A nanobody against the endoribonuclease YoeB

How does a protein grip a surface where flexible, positively charged side chains stand among hydrocarbon ones? Charges need partners or water, while nonpolar groups need a close fit. This is the problem posed by a largely helical face of YoeB from Lactobacillaceae. Nothing here is measured in a lab: the structures are predicted, and every effect is judged from a computed score for the interface.

Target: MSYKIILIKQAKKDLKKYRGTPYVNTINEILKTIHNNPYEPTNSFEKLMPPGDGYYSRRINIQDRIVYKINSEEKLVTIFSVKGHYK

Starting nanobody: QVQLQESGGGLVQAGGSLRLSCAASGGTSSINAMGWFRQAPGKEREFVAASIWSSGSTYYADSVRGRFTISRDNAKNTVYLEMNSLKPEDTAVYYCAANRLFIDSDFDQDLFEFWGQGTQVTVSS

Predicted structure:
């Protein structure tokens, strides 16, 4: 059971910034996890506050995370950010 | 890191066919997508077709759907673009591109990490 991943414009810009860094491998591993099961309880999987907004995250490193929403009916994940700050 | 080598470009009459090849080498086990973009003189580079390793899916720009076919040889990390029913509007430099990121629904050139040198396709009327 697999999910289609789309990115908003900002998330594309965020990903471009990681080119040539060692974090590309971690990001790709997280993207594969999201594709297979966006609810997989690994890689610091977290539902973000406020929970009613429906955002989830997974950590790339201490400072950065991938933030996304899940549409389970459409089997679709939308990535909103690849870089962020602590909440 | 990953290097891409195109071949198969040339001059062909309208209605004719060409087959482009793009072989990837160096670090190829991490490639998830390979595909083709093209750029005509004075125009922006545009998406043509892509093959996604992880899903097996293929994608085409509307302007080439039904006329072009992308295929791949996973063992050789090579993609092919069969171009049929060629039109003068297909005249362009065709670039092979590859991406390691696991993204299968967006073919923005800014997401493609590796690029070939390009091969000229000229379709005469």
């Amino acid at each position: 059971m697999s999910y289609k991943i789309i990115l908003i414009k900002q998330a594309k810009k965020d990903l471009k910034k990681y080119r040539g860094t060692p974090y590309v491998n971690t990001i790709n591993e997280i993207l594969k996890t999201i594709h297979n099961n966006p609810y997989e309880p690994t890689n610091s999987f977290e539902k973000l506050m406020p929970p009613g907004d429906g955002y989830y995250s997974r950590r790339i490193n201490i400072q950065d995370r991938i933030v996304y929403k899940i549409n389970s009916e459409e089997k679709l994940v939308t990535i909103f950010s690849v870089k962020g700050h602590y909440k | 890191q990953v290097q891409l080598q195109e071949s198969g470009g040339g001059l062909v009459q309208a209605g004719g066919s060409l087959r482009l090849s793009c072989a990837a080498s160096g670090g190829t086990s991490s490639i998830n997508a390979m595909g083709w973009f093209r750029q005509a003189p004075g125009k922006e580079r545009e998406f043509v077709a892509a093959s996604i390793w992880s899903s097996g899916s293929t994608y085409y720009a509307d302007s080439v759907r039904g006329r072009f076919t992308i295929s791949r040889d996973n063992a050789k990390n090579t993609v092919y673009l069969e171009m049929n029913s060629l039109k003068p509007e297909d005249t362009a430099v065709y670039y092979c591109a590859a991406n390691r990121l696991f993204i299968d629904s967006d073919f923005d050139q800014d997401l493609f990490e590796f690029w070939g040198q390009g091969t000229q396709v000229t379709v005469s009327s």

Numbering is sequential along each chain, with no antibody scheme. Replacements are in the binder's CDR3 loop unless stated otherwise. Each mutant is compared with the parent sequence, the best design so far.

1. Q: What does I103F/D104E/L111N do?

A: Computed binding goes down. In the parent sequence, Ile103 rests on the target's Leu7, Leu111 lies along its Lys12, and Asp104 hardly reaches it. The mutant has no reliable pose. Added bulk at 103 or polarity at 111 could be responsible.

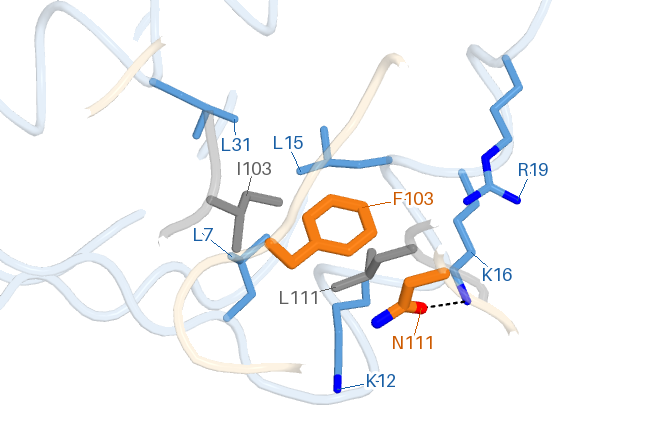
I103F and L111N near target Leu7 and Lys12, with old side chains gray, new ones orange and target residues blue. In every panel, a dashed line is a polar contact in that particular model; only those that persist from model to model count as bonds in the text.

2. Q: How does L101H/I103Y/F112D fare?

A: It is inferior by the score, and its placement is uncertain. Leu101 and Ile103, which meet the target's Leu31 and Leu7, become more polar rings, plausibly poor partners for leucine. Also replaced is Phe112, whose backbone hydrogen-bonds to the target's Arg19.

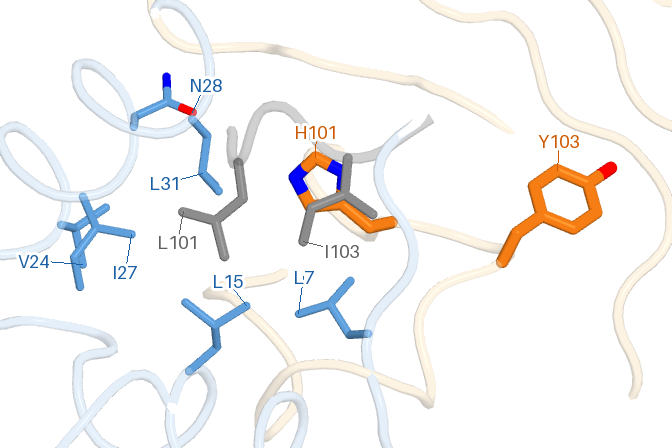
L101H and I103Y, overlaid on the parent pose, near target Leu7 and Leu31.

3. Q: And L101K/I103V/L111Q?

A: Computed binding falls, again without a dependable pose. Three hydrocarbon contacts change together, and Lys101 may bring an unpaired charge to a nonpolar patch.

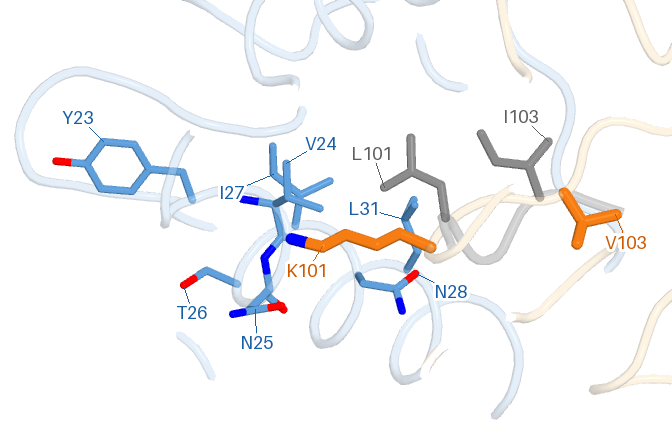
L101K and I103V, overlaid on the parent pose, near target Val24, Ile27 and Leu31.

4. Q: What follows from R100N/L101F/F102L?

A: The score is about level, so the parent sequence stays. Phe101 trades the target's Leu31 for Leu15, Val24 and Ile27, while Leu102 loses the old ring's contacts with Leu31 and His35. Positions 100 and 102 keep their backbone hydrogen bonds to the target's Asn28. The binder gains a salt bridge at Glu113 and loses one at Asp110. Gains and losses may cancel.

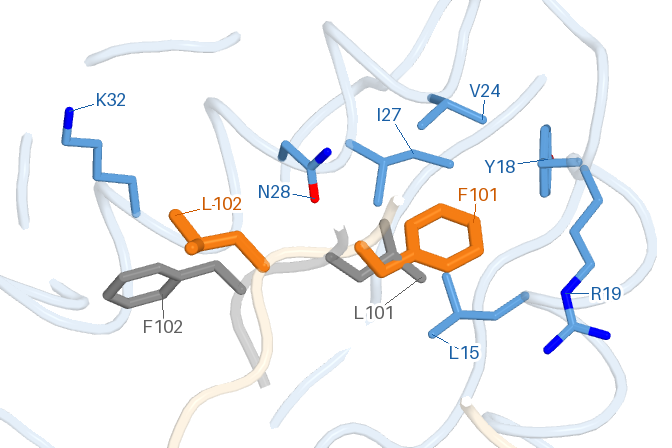
L101F and F102L near target Leu15, Val24, Ile27 and Lys32.

5. Q: What comes of F102Y/D104P/F112I?

A: Computed binding is essentially unchanged. Tyr102 preserves the ring's contacts with the target's Leu31, Lys32 and His35, Pro104 meets its Ile5 and His35, and Ile112 keeps the backbone bond to Arg19. The binder's Asp110 loses its salt bridge to Lys16.

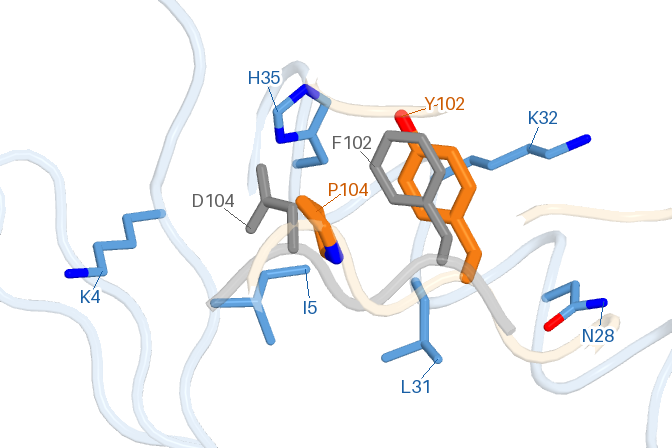
F102Y and D104P near target Ile5, Leu31, Lys32 and His35.

6. Q: What about L101I/F102Y/D110N?

A: This mutant is inferior by the score and cannot be placed with confidence. Tyr102 is tolerated in mutant 5, so suspicion falls on the branched Ile101 or on neutralizing Asp110, though neither is isolated.

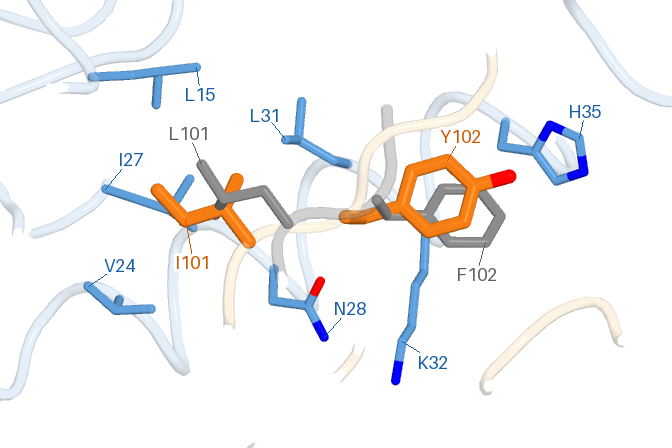
F102Y and L101I near target Ile27, Leu31 and His35.

7. Q: Where does R100V/L101F/E113L lead?

A: Computed binding goes up, and this becomes the parent sequence. Val100 keeps the backbone bond to the target's Asn28 and adds contact with Val24, while Phe101 again reaches Leu15, Val24 and Ile27. Unlike the glancing glutamate, Leu113 lies against Lys16 and Arg19, and its backbone bonds to Arg19 in place of residues 110 and 112. The binder's Phe114 also meets Arg19. More buried hydrocarbon is a likely explanation, with credit shared among the replacements.

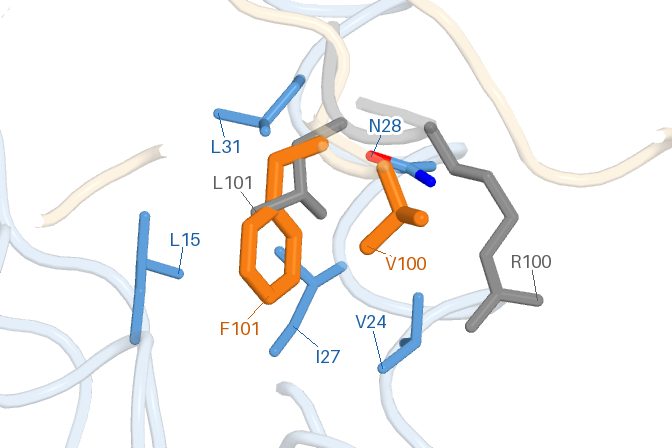
L101F and R100V near target Leu15, Val24, Ile27 and Asn28.

8. Q: What does F101I do alone?

A: It is far inferior by the score. Isoleucine meets the target's Leu31 instead of the Leu15, Val24 and Ile27 cluster, and the binder's Ile103 and Ser105 lose contacts too. Being nonpolar is apparently insufficient here: the ring's reach and shape seem to matter.

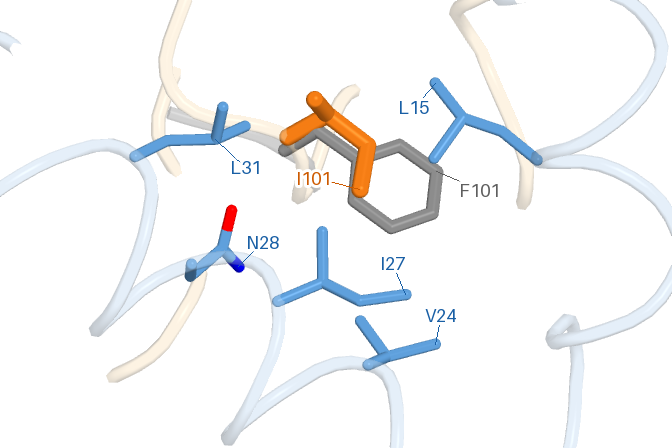
F101I near target Leu15, Val24, Ile27 and Leu31.

9. Q: What is the effect of D108A?

A: Computed binding goes down. Asp108 forms salt bridges with the target's Lys9 and Lys12, whereas alanine only brushes Lys12. This single replacement suggests that the charge pairing is worth keeping.

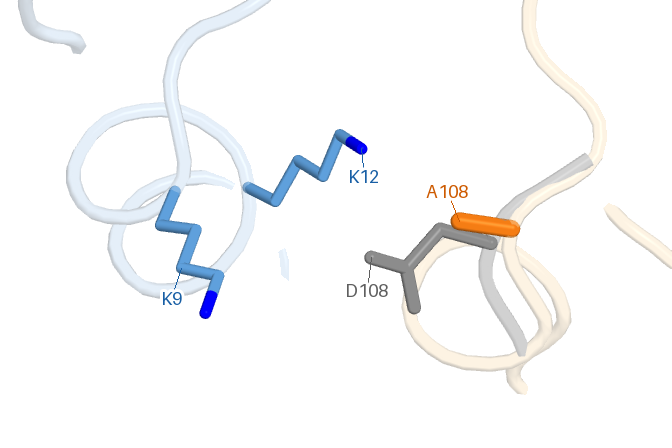
D108A near target Lys9 and Lys12.

10. Q: And L113D?

A: The score hardly moves, and Leu113 stays. Aspartate keeps the backbone bond to the target's Arg19 and adds a salt bridge to it, but gives up contact with Lys16. Arginine offers both a charged tip and a hydrocarbon stem, which may explain why either residue serves.

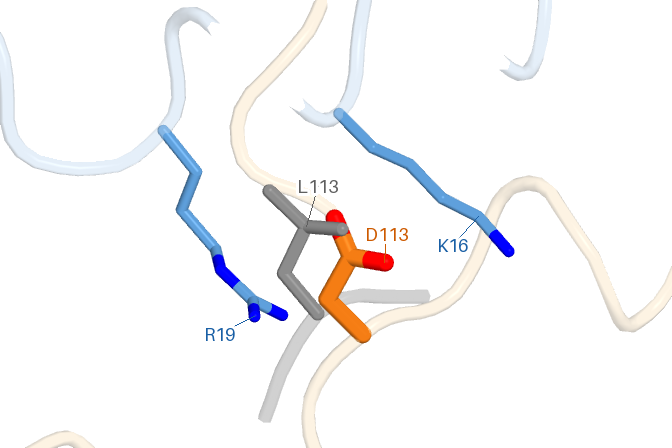
L113D near target Lys16 and Arg19.

11. Q: What happens with F102I/I103H/D108S?

A: Computed binding drops steeply, and the nanobody sits differently. Ile102 and Ser108 make no lasting contact, and His103 leaves the target's Leu7 and Leu31 for Lys4. Ring packing and salt bridges vanish together, so the blame cannot be divided.

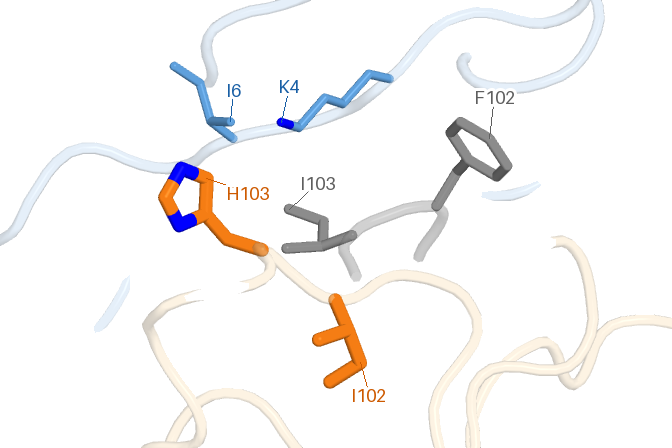
I103H and F102I near target Lys4 and Ile6, with the old binder overlaid on the new pose.

12. Q: How does F101W/F102P/D108E compare?

A: It is much inferior by the score, with no trustworthy pose. Tryptophan may be too large for the site of Phe101, and glutamate lengthens the acid at 108. Proline removes the ring at 102 along with a backbone NH, possibly disrupting the bond to the target's Asn28.

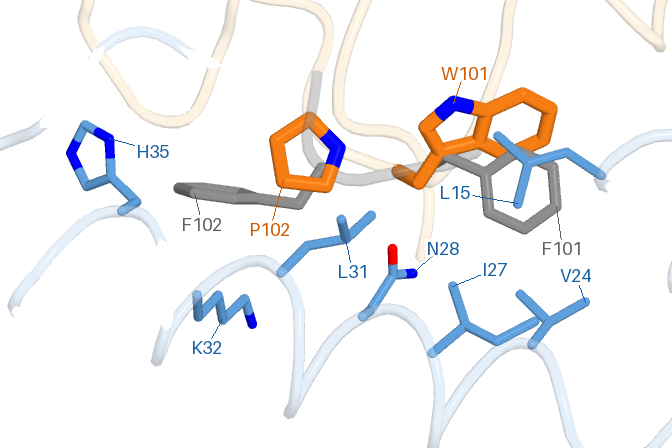
F101W and F102P, overlaid on the parent pose, near target Leu15, Asn28 and His35.

13. Q: What does F101E/S105E/L111D bring?

A: A large fall in computed binding, and no convincing pose. Acids might seem suited to a basic target, but these replace Phe101 in its nonpolar cluster, Ser105 beside the target's Lys4 and Ile5, and Leu111 along Lys12. Location probably counts for more than net charge.

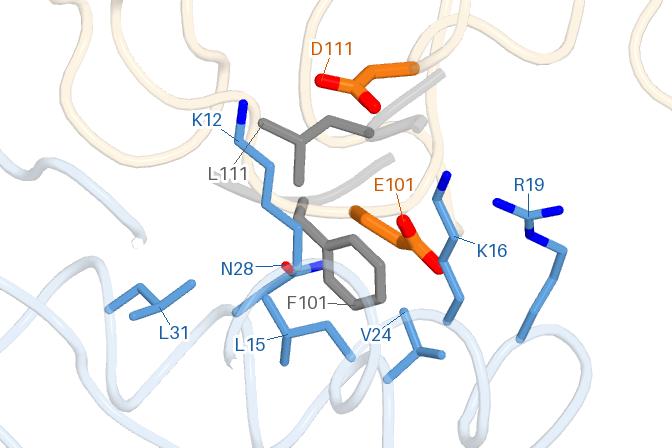
F101E and L111D near target Lys12, Leu15 and Val24.

14. Q: What about N32Y, in CDR1?

A: It is superior by the score and is carried forward. Neither asparagine nor tyrosine touches the target consistently at this stage, so the contacts do not explain the gain.

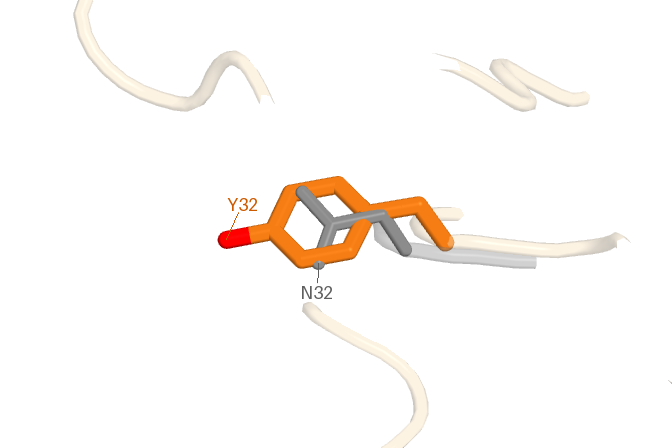
N32Y, with no target residue close enough to be drawn.

15. Q: What results from F101V/I103V/F114L?

A: Computed binding goes sharply down. All three side chains shrink: Val101 leaves the target's nonpolar cluster for Leu31, Val103 only grazes Ile5 and Leu7, and Leu114 lets go of Arg19. The pose shifts, and both backbone bonds to Asn28 are lost. The behavior at 101 echoes mutant 8.

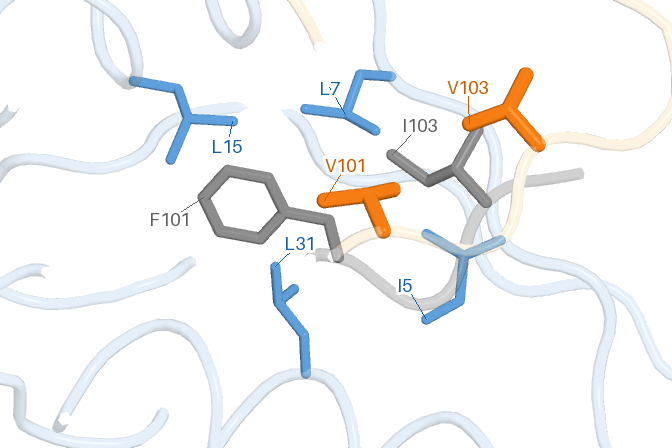
F101V and I103V near target Leu7, Leu15 and Leu31, with the old binder overlaid on the new pose.

16. Q: How does S30N/N99R/D110T fare?

A: The mutant is superior by the score and becomes the parent sequence. Thr110 gives up the salt bridge to the target's Lys16 and lies against Lys12 and Lys13. Asn30, in CDR1, just brushes the target's Asn25, and position 99 still has no stable contact. The binder's Tyr32 now rests on Asn28 and Lys32 and hydrogen-bonds to the latter, while Ile103 and Ser105 each lose a contact. Recruiting CDR1 may help, but no single replacement can be credited.

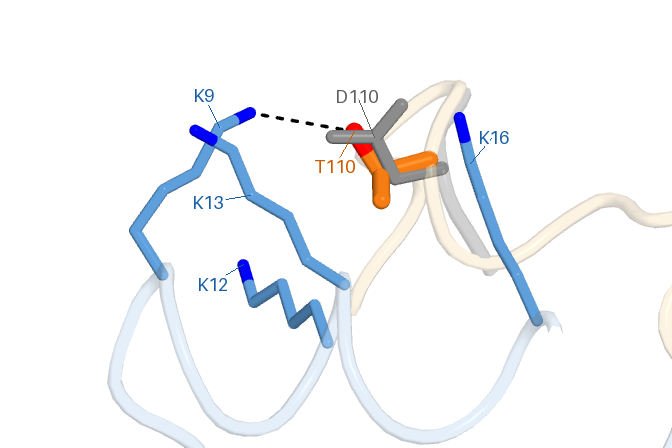
D110T near target Lys12, Lys13 and Lys16.

17. Q: What does F102P/D108E/F114L do?

A: Computed binding plunges, leaving the pose unresolved. Pro102 and Glu108 recur from mutant 12, now with Phe101 intact, and the Phe114 ring that meets the target's Arg19 is removed. Proline is a reasonable suspect, but is never tried alone.

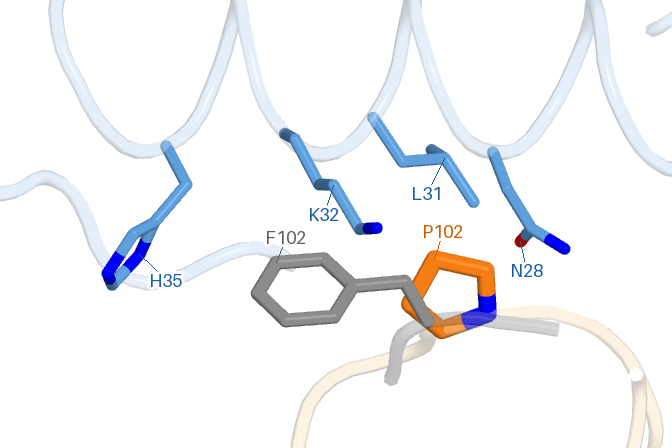
F102P, overlaid on the parent pose, near target Asn28, Leu31, Lys32 and His35.

18. Q: And Y32I/F102K/I103F?

A: It is far inferior by the score, and no credible pose emerges. Ile32 in CDR1 lacks tyrosine's hydrogen-bonding hydroxyl, Lys102 would put positive charge near the target's Lys32, and Phe103 may crowd Leu7.

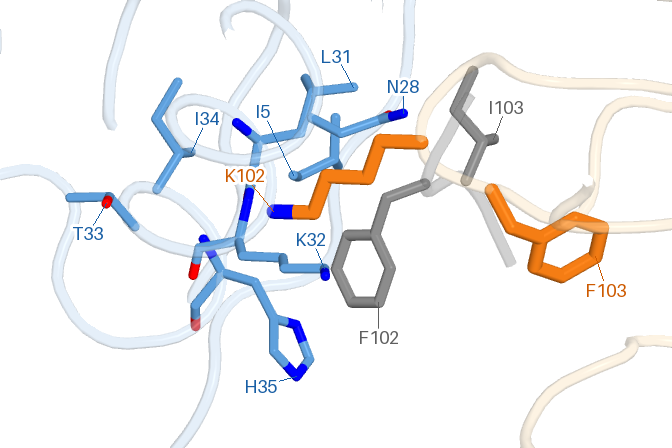
F102K and I103F, overlaid on the parent pose, near target Leu31, Lys32 and His35.

The best design overall is mutant 16, carrying S30N/N32Y/N99R/R100V/L101F/D110T/E113L. It is far superior to the start by the score, and its interface is predicted with confidence.

Final nanobody: QVQLQESGGGLVQAGGSLRLSCAASGGTSNIYAMGWFRQAPGKEREFVAASIWSSGSTYYADSVRGRFTISRDNAKNTVYLEMNSLKPEDTAVYYCAARVFFIDSDFDQTLFLFWGQGTQVTVSS

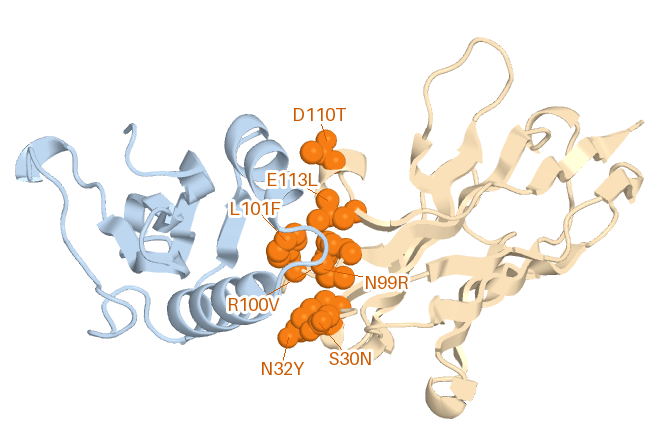
The final complex, with the target pale blue, the binder pale orange and side chains that differ from the start as orange spheres.

What does this target want? The predictions favor a nonpolar center on CDR3: Phe101 against the target's Leu15, Val24 and Ile27, Val100 beside it, a ring at 102 over Leu31, Lys32 and His35, and Ile103 on Leu7. The backbone at 100 and 102 holds the target's Asn28.

Around that center, they favor Asp106 and Asp108 paired with the target's Lys12, and Thr110, Leu111 and Phe114 lying along its basic side chains. Either leucine or aspartate serves at 113, and Tyr32 adds a contact from CDR1.

They argue most directly against isoleucine at 101 and against removing the acid at 108. Charge at 101 or 102, proline at 102, polar residues at 111 and replacements of Ile103 also look best avoided, though that evidence comes only from combined changes.